The binder covers a patch on an HxlR family transcriptional regulator where helices lie beside strands and short loops. Positively charged side chains share this surface with aromatic, aliphatic and small polar ones. The binder is a nanobody, and both chains are numbered sequentially rather than by an antibody scheme. All structures and binding outcomes described here are computed, not measured.

Target sequence: MGLQQISRQTDGTSGAALAQAPAHKARRWYQDGCGAAQALELMGERWSLLIARELLLGARRFNEIRAALPGLSAKILSERLETLEASGVVQPCLLPPPVSARAYGLTQWGQGLEDVLRSLVRWAHREGDVQGEELPLTPVALMLALRSWLVPERIGKLDLWVAFDIAEQRFAARVRASGMTIHPGGAALRAPDLRFTARSARDLHEVLFSGAERDVPEKGLRSEGDPALADRFAGLFAQAGPEPL

Starting nanobody, the first running best: QVQLQESGGGLVQPGGSLRLSCAASGFTFYNQAMSWVRQAPGEGREWVSGIMDFEGTTDYADSVKGRFTIARDNVKNTLYLLMDSLKSDDTAVYYCAKPYPGVDFFDIDDIDSWGQGTQVTVSS

A model of the two together, with the target as the first chain:
Amino acid sequence: MGLQQISRQTDGTSGAALAQAPAHKARRWYQDGCGAAQALELMGERWSLLIARELLLGARRFNEIRAALPGLSAKILSERLETLEASGVVQPCLLPPPVSARAYGLTQWGQGLEDVLRSLVRWAHREGDVQGEELPLTPVALMLALRSWLVPERIGKLDLWVAFDIAEQRFAARVRASGMTIHPGGAALRAPDLRFTARSARDLHEVLFSGAERDVPEKGLRSEGDPALADRFAGLFAQAGPEPL
Amino acid sequence: QVQLQESGGGLVQPGGSLRLSCAASGFTFYNQAMSWVRQAPGEGREWVSGIMDFEGTTDYADSVKGRFTIARDNVKNTLYLLMDSLKSDDTAVYYCAKPYPGVDFFDIDDIDSWGQGTQVTVSS
């Protein structure tokens, strides 16, 4: 059955119905029934997993996604979003006033990609990778790193709200014995126990993972709250991997 | 296949008015942002105005703000540019422009498809 002869799309149906039908040619790059090969059929194109990463913590506008991924053209992003939508990983959203703009979010199924991305982050890490340490991070990439490297056994009886103000993005994390959750927009129900402010996610990464100074006014890098609690929080994370040599 | 056909250009005196139209076909018009771009003789292309697909939010280059009005008719699949208080500096070829799908910021480098253009001449 071809789309031209028998179509599940109905003529005269609104654009929403056309968006629901998989009108795109499903690429079958592999004759391989392994789940990993199936995952590559969906997410194996350049940029696709990084686009999904940027959507992990809430819907983003087209230009916000592109700005987060230097080198990604509008043409390629448009093509990737169409494919991800057709496959059911991404869905269009409408942001409410005052933004009142078209945006993209992960579907419930697409949210499951966080586990995949955390596994990739942990697997790919190498100790002392100087080139990787010089590359920028997005704020969402830092949040993914925190969830990837959390050592749950170190939480003990902590129950913390931690606020992050990174460039123009805000997150609220809650750390409890059950783990760490991160919410966009800082939706904490009470004043946070700690607040970290940074212009650069890379700078804050170095604070939390490498022991860098957390109060550097000329970088806009600042911490608020009990210093001992901030030390305890940074101690919850541990990166591990093979050395380059 | 995307088609964009401009009309309504012509010769006008300074202070005069024109209305440009762009008939669009080959895509779902109502869910696409649209723009007008112009090119004066001997110059590069300059973004003039844009209108978003949702809520019809509009934006204008500073050089035309307050004088030009962009509008769209989603039933007729037509984009309009109403030009008032025309000046000699407005003399240009005016293009109807379609960004790549999903684009939500007006940038001339993000244009997917162009019309043929329509000449506007403001003779002083």
């Amino acid at each position: 059955m071809g789309l031209q002869q028998i179509s599940r799309q109905t003529d005269g149906t609104s654009g929403a119905a056309l968006a629901q039908a998989p009108a795109h040619k499903a690429r079958r790059w592999y004759q391989d029934g392994c789940g990993a090969a199936q995952a590559l059929e969906l997410m194996g194109e350049r940029w696709s997993l990084l686009i999904a990463r940027e959507l992990l913590l809430g819907a983003r506008r087209f230009n916000e996604i592109r700005a987060a991924l230097p080198g990604l053209s509008a043409k390629i992003l448009s093509e990737r979003l169409e494919t991800l939508e057709a496959s059911g990983v991404v869905q269009p959203c409408l942001l409410p006033p005052p933004v009142s703009a078209r945006a993209y979010g992960l579907t419930q199924w697409g949210q499951g990609l966080e586990d995949v991305l955390r596994s990739l982050v942990r697997w790919a890490h190498r100790e002392g990778d100087v080139q990787g340490e010089e590359l920028p991070l997005t704020p969402v990439a830092l949040m993914l790193a925190l969830r990837s490297w959390l050592v749950p056994e170190r939480i003990g009886k902590l129950d913390l709200w931690v606020a992050f103000d990174i460039a123009e993005q805000r997150f609220a994390a809650r750390v409890r014995a059950s783990g760490m959750t991160i919410h966009p927009g800082g939706a904490a129900l009470r004043a946070p126990d700690l607040r970290f402010t940074a212009r650069s996610a890379r700078d804050l990464h170095e604070v939390l993972f490498s022991g860098a100074e957390r109060d550097v006014p000329e970088k806009g890098l600042r911490s608020e709250g009990d210093p001992a609690l901030a030390d305890r929080f940074a101690g919850l994370f541990a990166q591990a991997g093979p050395e380059p040599l | 296949q995307v088609q964009l056909q401009e009309s309504g250009g012509g010769l006008v005196q300074p202070g005069g008015s024109l209305r440009l139209s762009c008939a669009a076909s080959g895509f779902t018009f109502y869910n696409q942002a649209m723009s007008w771009v112009r090119q004066a003789p001997g110059e590069g292309r300059e973004w003039v105005s844009g209108i978003m697909d949702f809520e019809g939010t509009t934006d204008y280059a500073d050089s035309v703000k307050g004088r030009f009005t962009i509008a769209r008719d989603n039933v007729k699949n037509t984009l309009y540019l109403l030009m008032d208080s025309l000046k000699s500096d407005d003399t240009a070829v005016y293009y109807c422009a379609k960004p790549y799908p999903g684009v939500d910021f007006f940038d001339i480098d993000d244009i997917d498809s162009w019309g043929q253009g329509t000449q506007v001449t403001v003779s002083s």

## Variant 1: positions 102 and 105

In the binder's CDR3 loop, glycine 102 to leucine is paired with phenylalanine 105 to leucine. Gly102 grazes target Phe62 and Tyr104, while Phe105 rests against target Asn63. With both substitutions, the modelled complex seems far more loosely bound. No reliable pose emerges, so crowding at 102 and loss of the ring at 105 both remain possible causes.

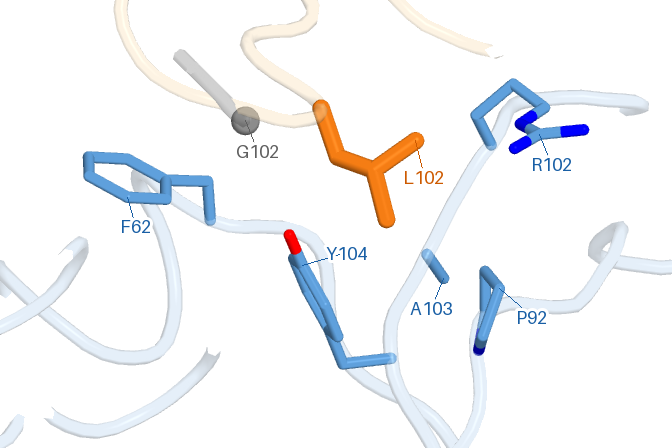
Glycine 102 to leucine, with the old residue gray, the new one orange and target residues, including Phe62 and Tyr104, blue. Here and below, any dashes link polar atoms that lie close in one sampled model; the text counts only contacts that most of the models share.

## Variant 2: positions 54 and 110

The substitutions are phenylalanine 54 to tyrosine in CDR2 and aspartate 110 to phenylalanine in CDR3. Phe54 lies against target Leu94; Asp110 forms a salt bridge with target Arg66 and touches Ala74. Relative to the running best, the pair greatly weakens the predicted association. Losing the charge pair is a plausible cause, although the added hydroxyl at 54 may contribute.

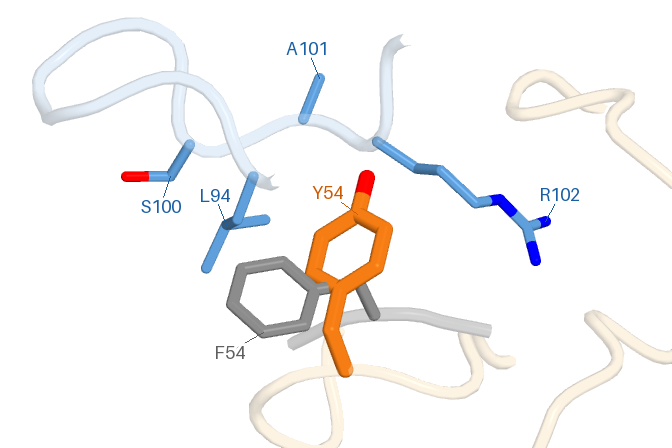
Phenylalanine 54 to tyrosine, beside target Leu94, Ser100, Ala101 and Arg102.

## Variant 3: positions 100 and 103

Tyrosine 100 to phenylalanine accompanies valine 103 to alanine, both in CDR3. Tyr100 covers target Ala74 and Lys75, and Val103 meets target Phe62. The variant shows much poorer predicted binding. It cannot be placed with confidence, and either the missing hydroxyl or the reduced nonpolar bulk could be responsible.

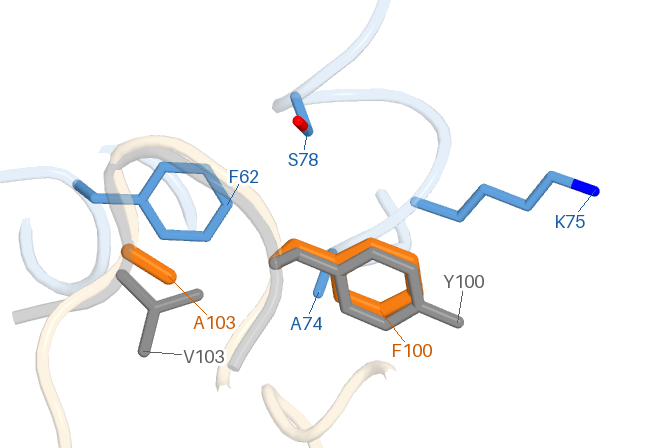
Tyrosine 100 to phenylalanine and valine 103 to alanine, with target Phe62, Ala74, Lys75 and Ser78.

## Variant 4: positions 100 and 105

Tyrosine 100 to leucine and phenylalanine 105 to glycine remove two binder rings, the first lying on target Ala74 and Lys75, the second on Asn63. With these changes, the complex is predicted to be far more loosely bound. CDR3 probably loses packing surface against the helices, though the two effects cannot be separated.

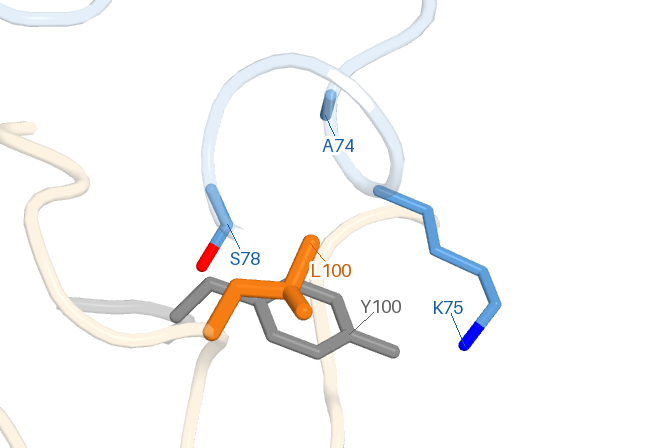
Tyrosine 100 to leucine, near target Ala74, Lys75 and Ser78.

## Variant 5: positions 30 and 100

Here tyrosine 30 to serine in CDR1 joins tyrosine 100 to leucine. Tyr30 only brushes target Ser14, whereas Tyr100 sits against Ala74 and Lys75. Compared with the running best, the combination sharply weakens the computed association. Suspicion falls on Leu100, which is shared with the previous variant and replaces the more engaged tyrosine.

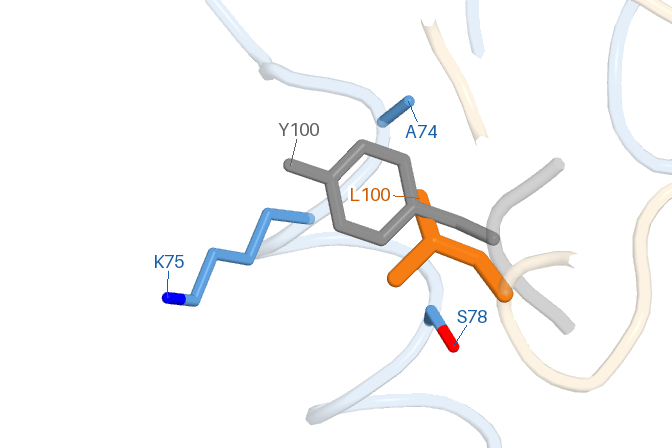
Target Ala74, Lys75 and Ser78 around the tyrosine 100 to leucine substitution.

## Variant 6: position 102

Glycine 102 to tryptophan is made alone, at a site of light contact with target Phe62 and Tyr104. The tryptophan variant shows far poorer binding in the prediction. Its contacts are uncertain, but together with the leucine variant it suggests that this position lacks room for bulk or needs glycine's backbone freedom.

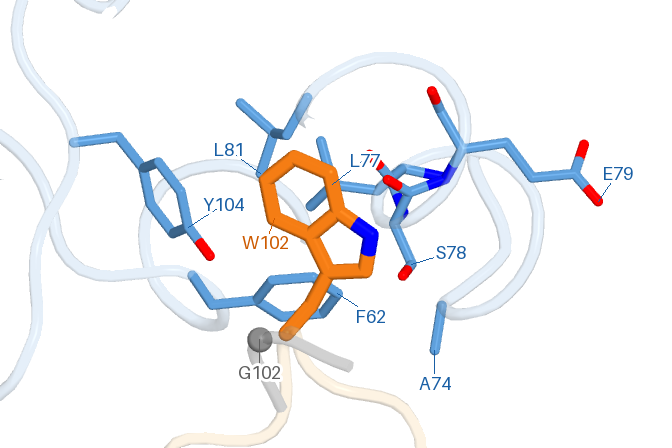
Glycine 102 to tryptophan, laid onto the earlier pose among target residues including Phe62, Leu77, Ser78 and Tyr104.

## Variant 7: positions 31 and 55

Asparagine 31 to aspartate in CDR1 comes with glutamate 55 to proline in CDR2. Asn31 has no consistent partner, and Glu55 skims target Ser100. With the two substitutions, the modelled complex seems more tightly bound, and this variant becomes the running best.

Asp31 forms a salt bridge with target Arg102, Pro55 still only skims Ser100, and binder Phe54 gains contact with target Ala101. The new charge pair may help, as may a CDR2 backbone stiffened by proline, but neither can be credited alone.

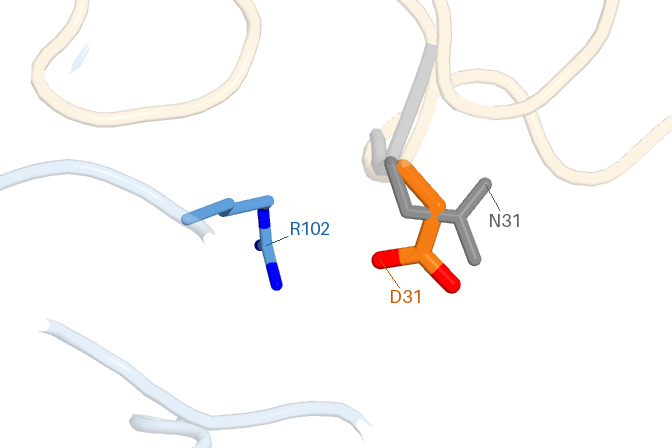
Asparagine 31 to aspartate beside target Arg102, with the old binder laid onto the new pose.

## Variant 8: position 100

Tyrosine 100 to histidine changes the ring that lies on target Ala74 and Lys75. Relative to the running best, it greatly weakens the predicted association. No dependable pose results; the smaller, more polar ring presumably covers the alanine methyl group and the lysine's hydrocarbon stem less well.

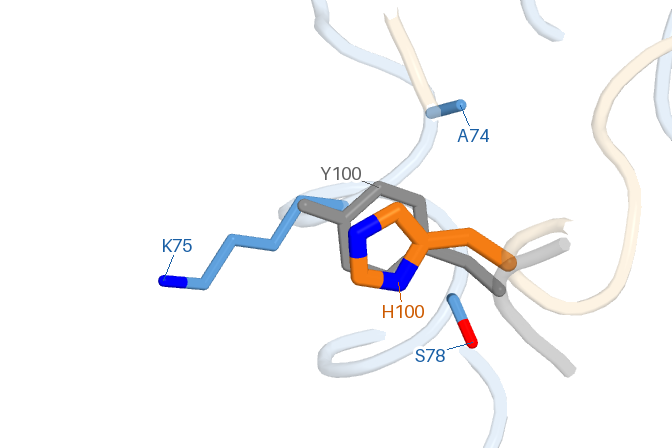
Tyrosine 100 to histidine, superimposed on the earlier pose with target Ala74, Lys75 and Ser78.

## Variant 9: position 104

The substitution is aspartate 104 to threonine in CDR3. Asp104 nestles against target Arg61 and Phe62, forming a salt bridge with the arginine and a hydrogen bond to the backbone of Asn63. The threonine variant shows much poorer computed binding. A neutral, branched side chain is unlikely to replace a carboxylate that serves both polar partners at once.

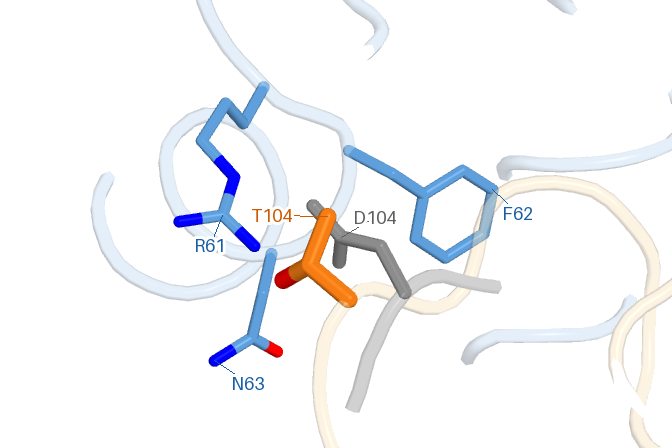
Aspartate 104 to threonine, placed on the earlier pose beside target Arg61, Phe62 and Asn63.

## Variant 10: positions 55 and 103

Proline 55 to leucine is combined with valine 103 to glutamate. Pro55 is in marginal contact with target Ser100, and Val103 leans on target Phe62. With this pair, the predicted complex seems far more loosely bound. Pressing a carboxylate against a nonpolar ring is probably costly, though losing proline's rigidity may also matter.

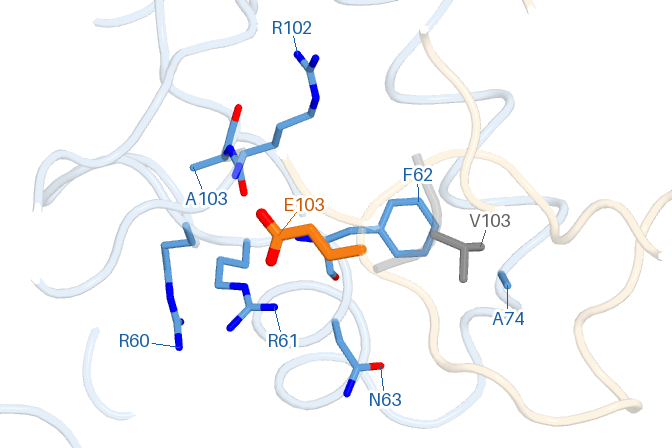
Valine 103 to glutamate, laid onto the earlier pose near target residues including Arg61, Phe62 and Asn63.

## Variant 11: position 30

Tyrosine 30 to serine is now made alone. In the running best, Tyr30 holds no steady contact with the target. The substitution strengthens the predicted association and is carried forward.

Ser30 has no regular partner either, so direct contacts do not explain the gain. The result does support blaming Leu100 in variant 5, although the surrounding sequence differs.

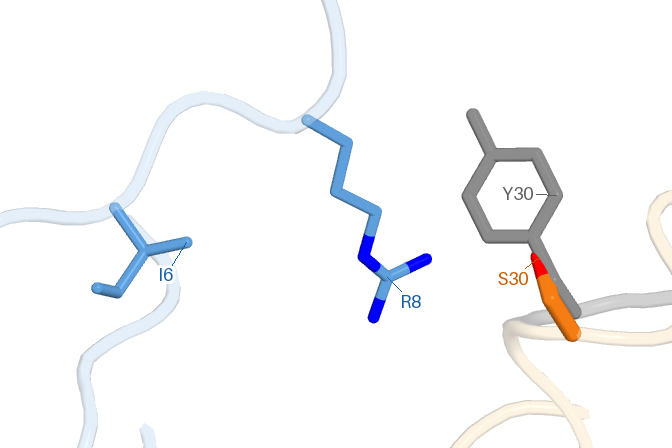
Tyrosine 30 to serine, with target Ile6 and Arg8.

## Variant 12: positions 31 and 105

Aspartate 31 to glycine is paired with phenylalanine 105 to tyrosine. In the current model, Asp31 makes its salt bridge with target Arg8, and Phe105 rests on target Asn63. The variant shows better predicted binding and becomes the running best.

Tyr105 keeps the Asn63 contact, reaches target Phe62 and forms a hydrogen bond with Arg66, while Gly31 merely grazes Arg102. The hydroxyl plausibly adds a polar anchor without sacrificing the ring, though glycine's share is unknown. The salt bridge from position 31, having already switched partners, appears dispensable.

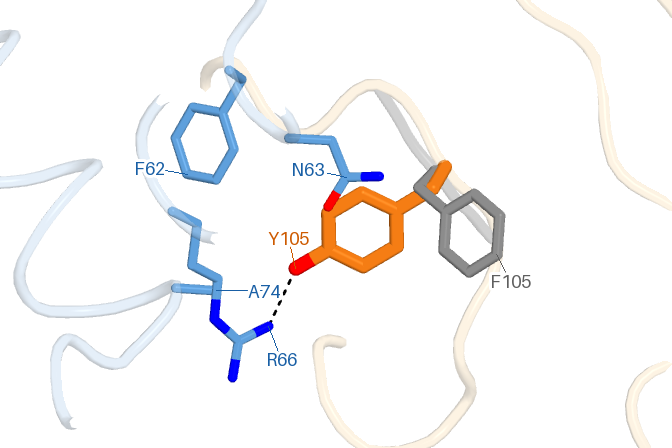
Phenylalanine 105 to tyrosine, among target Phe62, Asn63, Arg66 and Ala74.

## Variant 13: positions 54 and 100

Phenylalanine 54 to glutamine accompanies tyrosine 100 to glutamate. Phe54 now contacts target Leu94, Ser100, Ala101 and Arg102, while Tyr100 remains on Ala74 and Lys75. With both rings replaced, the modelled complex seems much more loosely bound. Flexible polar chains probably cannot reproduce their packing, even with a lysine near the glutamate, but either loss could dominate.

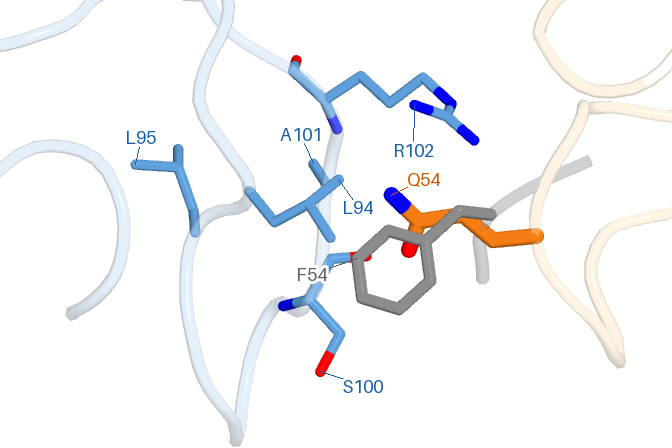
Phenylalanine 54 to glutamine, superimposed on the earlier pose with target Leu94, Leu95, Ser100, Ala101 and Arg102.

## Variant 14: position 104

Aspartate 104 to phenylalanine replaces the residue that pairs with target Arg61, touches Phe62 and hydrogen-bonds to the Asn63 backbone. Relative to the running best, it severely weakens the computed association. As with threonine, no trustworthy pose is found, and the missing carboxylate is the likely common cause.

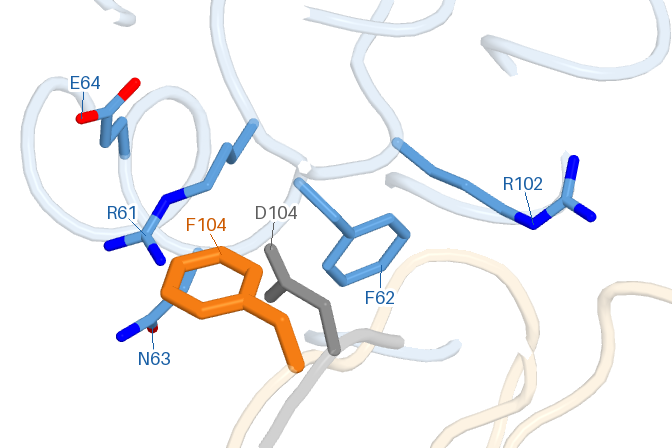
Aspartate 104 to phenylalanine, placed on the earlier pose near target residues including Arg61, Phe62 and Asn63.

## The best design and what the target favors

Variant 12 is the best overall, differing from the start by Ser30, Gly31, Pro55 and Tyr105. Its predicted binding is far better than that of the starting nanobody, and its interface is modelled with moderate confidence.

Final nanobody: QVQLQESGGGLVQPGGSLRLSCAASGFTFSGQAMSWVRQAPGEGREWVSGIMDFPGTTDYADSVKGRFTIARDNVKNTLYLLMDSLKSDDTAVYYCAKPYPGVDYFDIDDIDSWGQGTQVTVSS

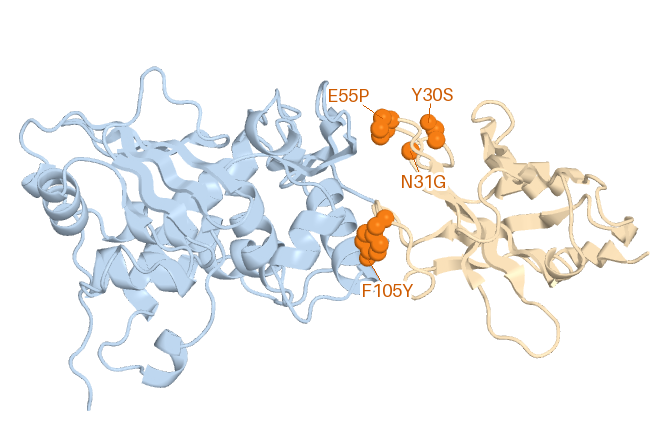
The whole final complex, with the target pale blue, the binder pale orange and side chains that differ from the start as orange spheres.

The predictions favor a CDR3 that combines close packing with acidic side chains facing the target's arginines. Binder Asp104 pairs with target Arg61 and the Asn63 backbone, while binder Asp110 and Tyr105 share target Arg66. Tyr100 covers target Ala74 and Lys75, Val103 meets target Phe62, and the Pro101 backbone hydrogen-bonds to target Ser78. In CDR2, Asp53 pairs with target Arg102, Phe54 spreads over the patch around target Leu94 and Ala101, and Pro55 rests on target Ser100. Small residues suffice at binder positions 30 and 31.

The clearest changes to avoid, each tested alone, are tryptophan at 102, histidine at 100 and loss of the carboxylate at 104. Paired substitutions argue more tentatively for keeping tyrosine at 100, phenylalanine at 54, valine at 103, an aromatic ring at 105 and aspartate at 110.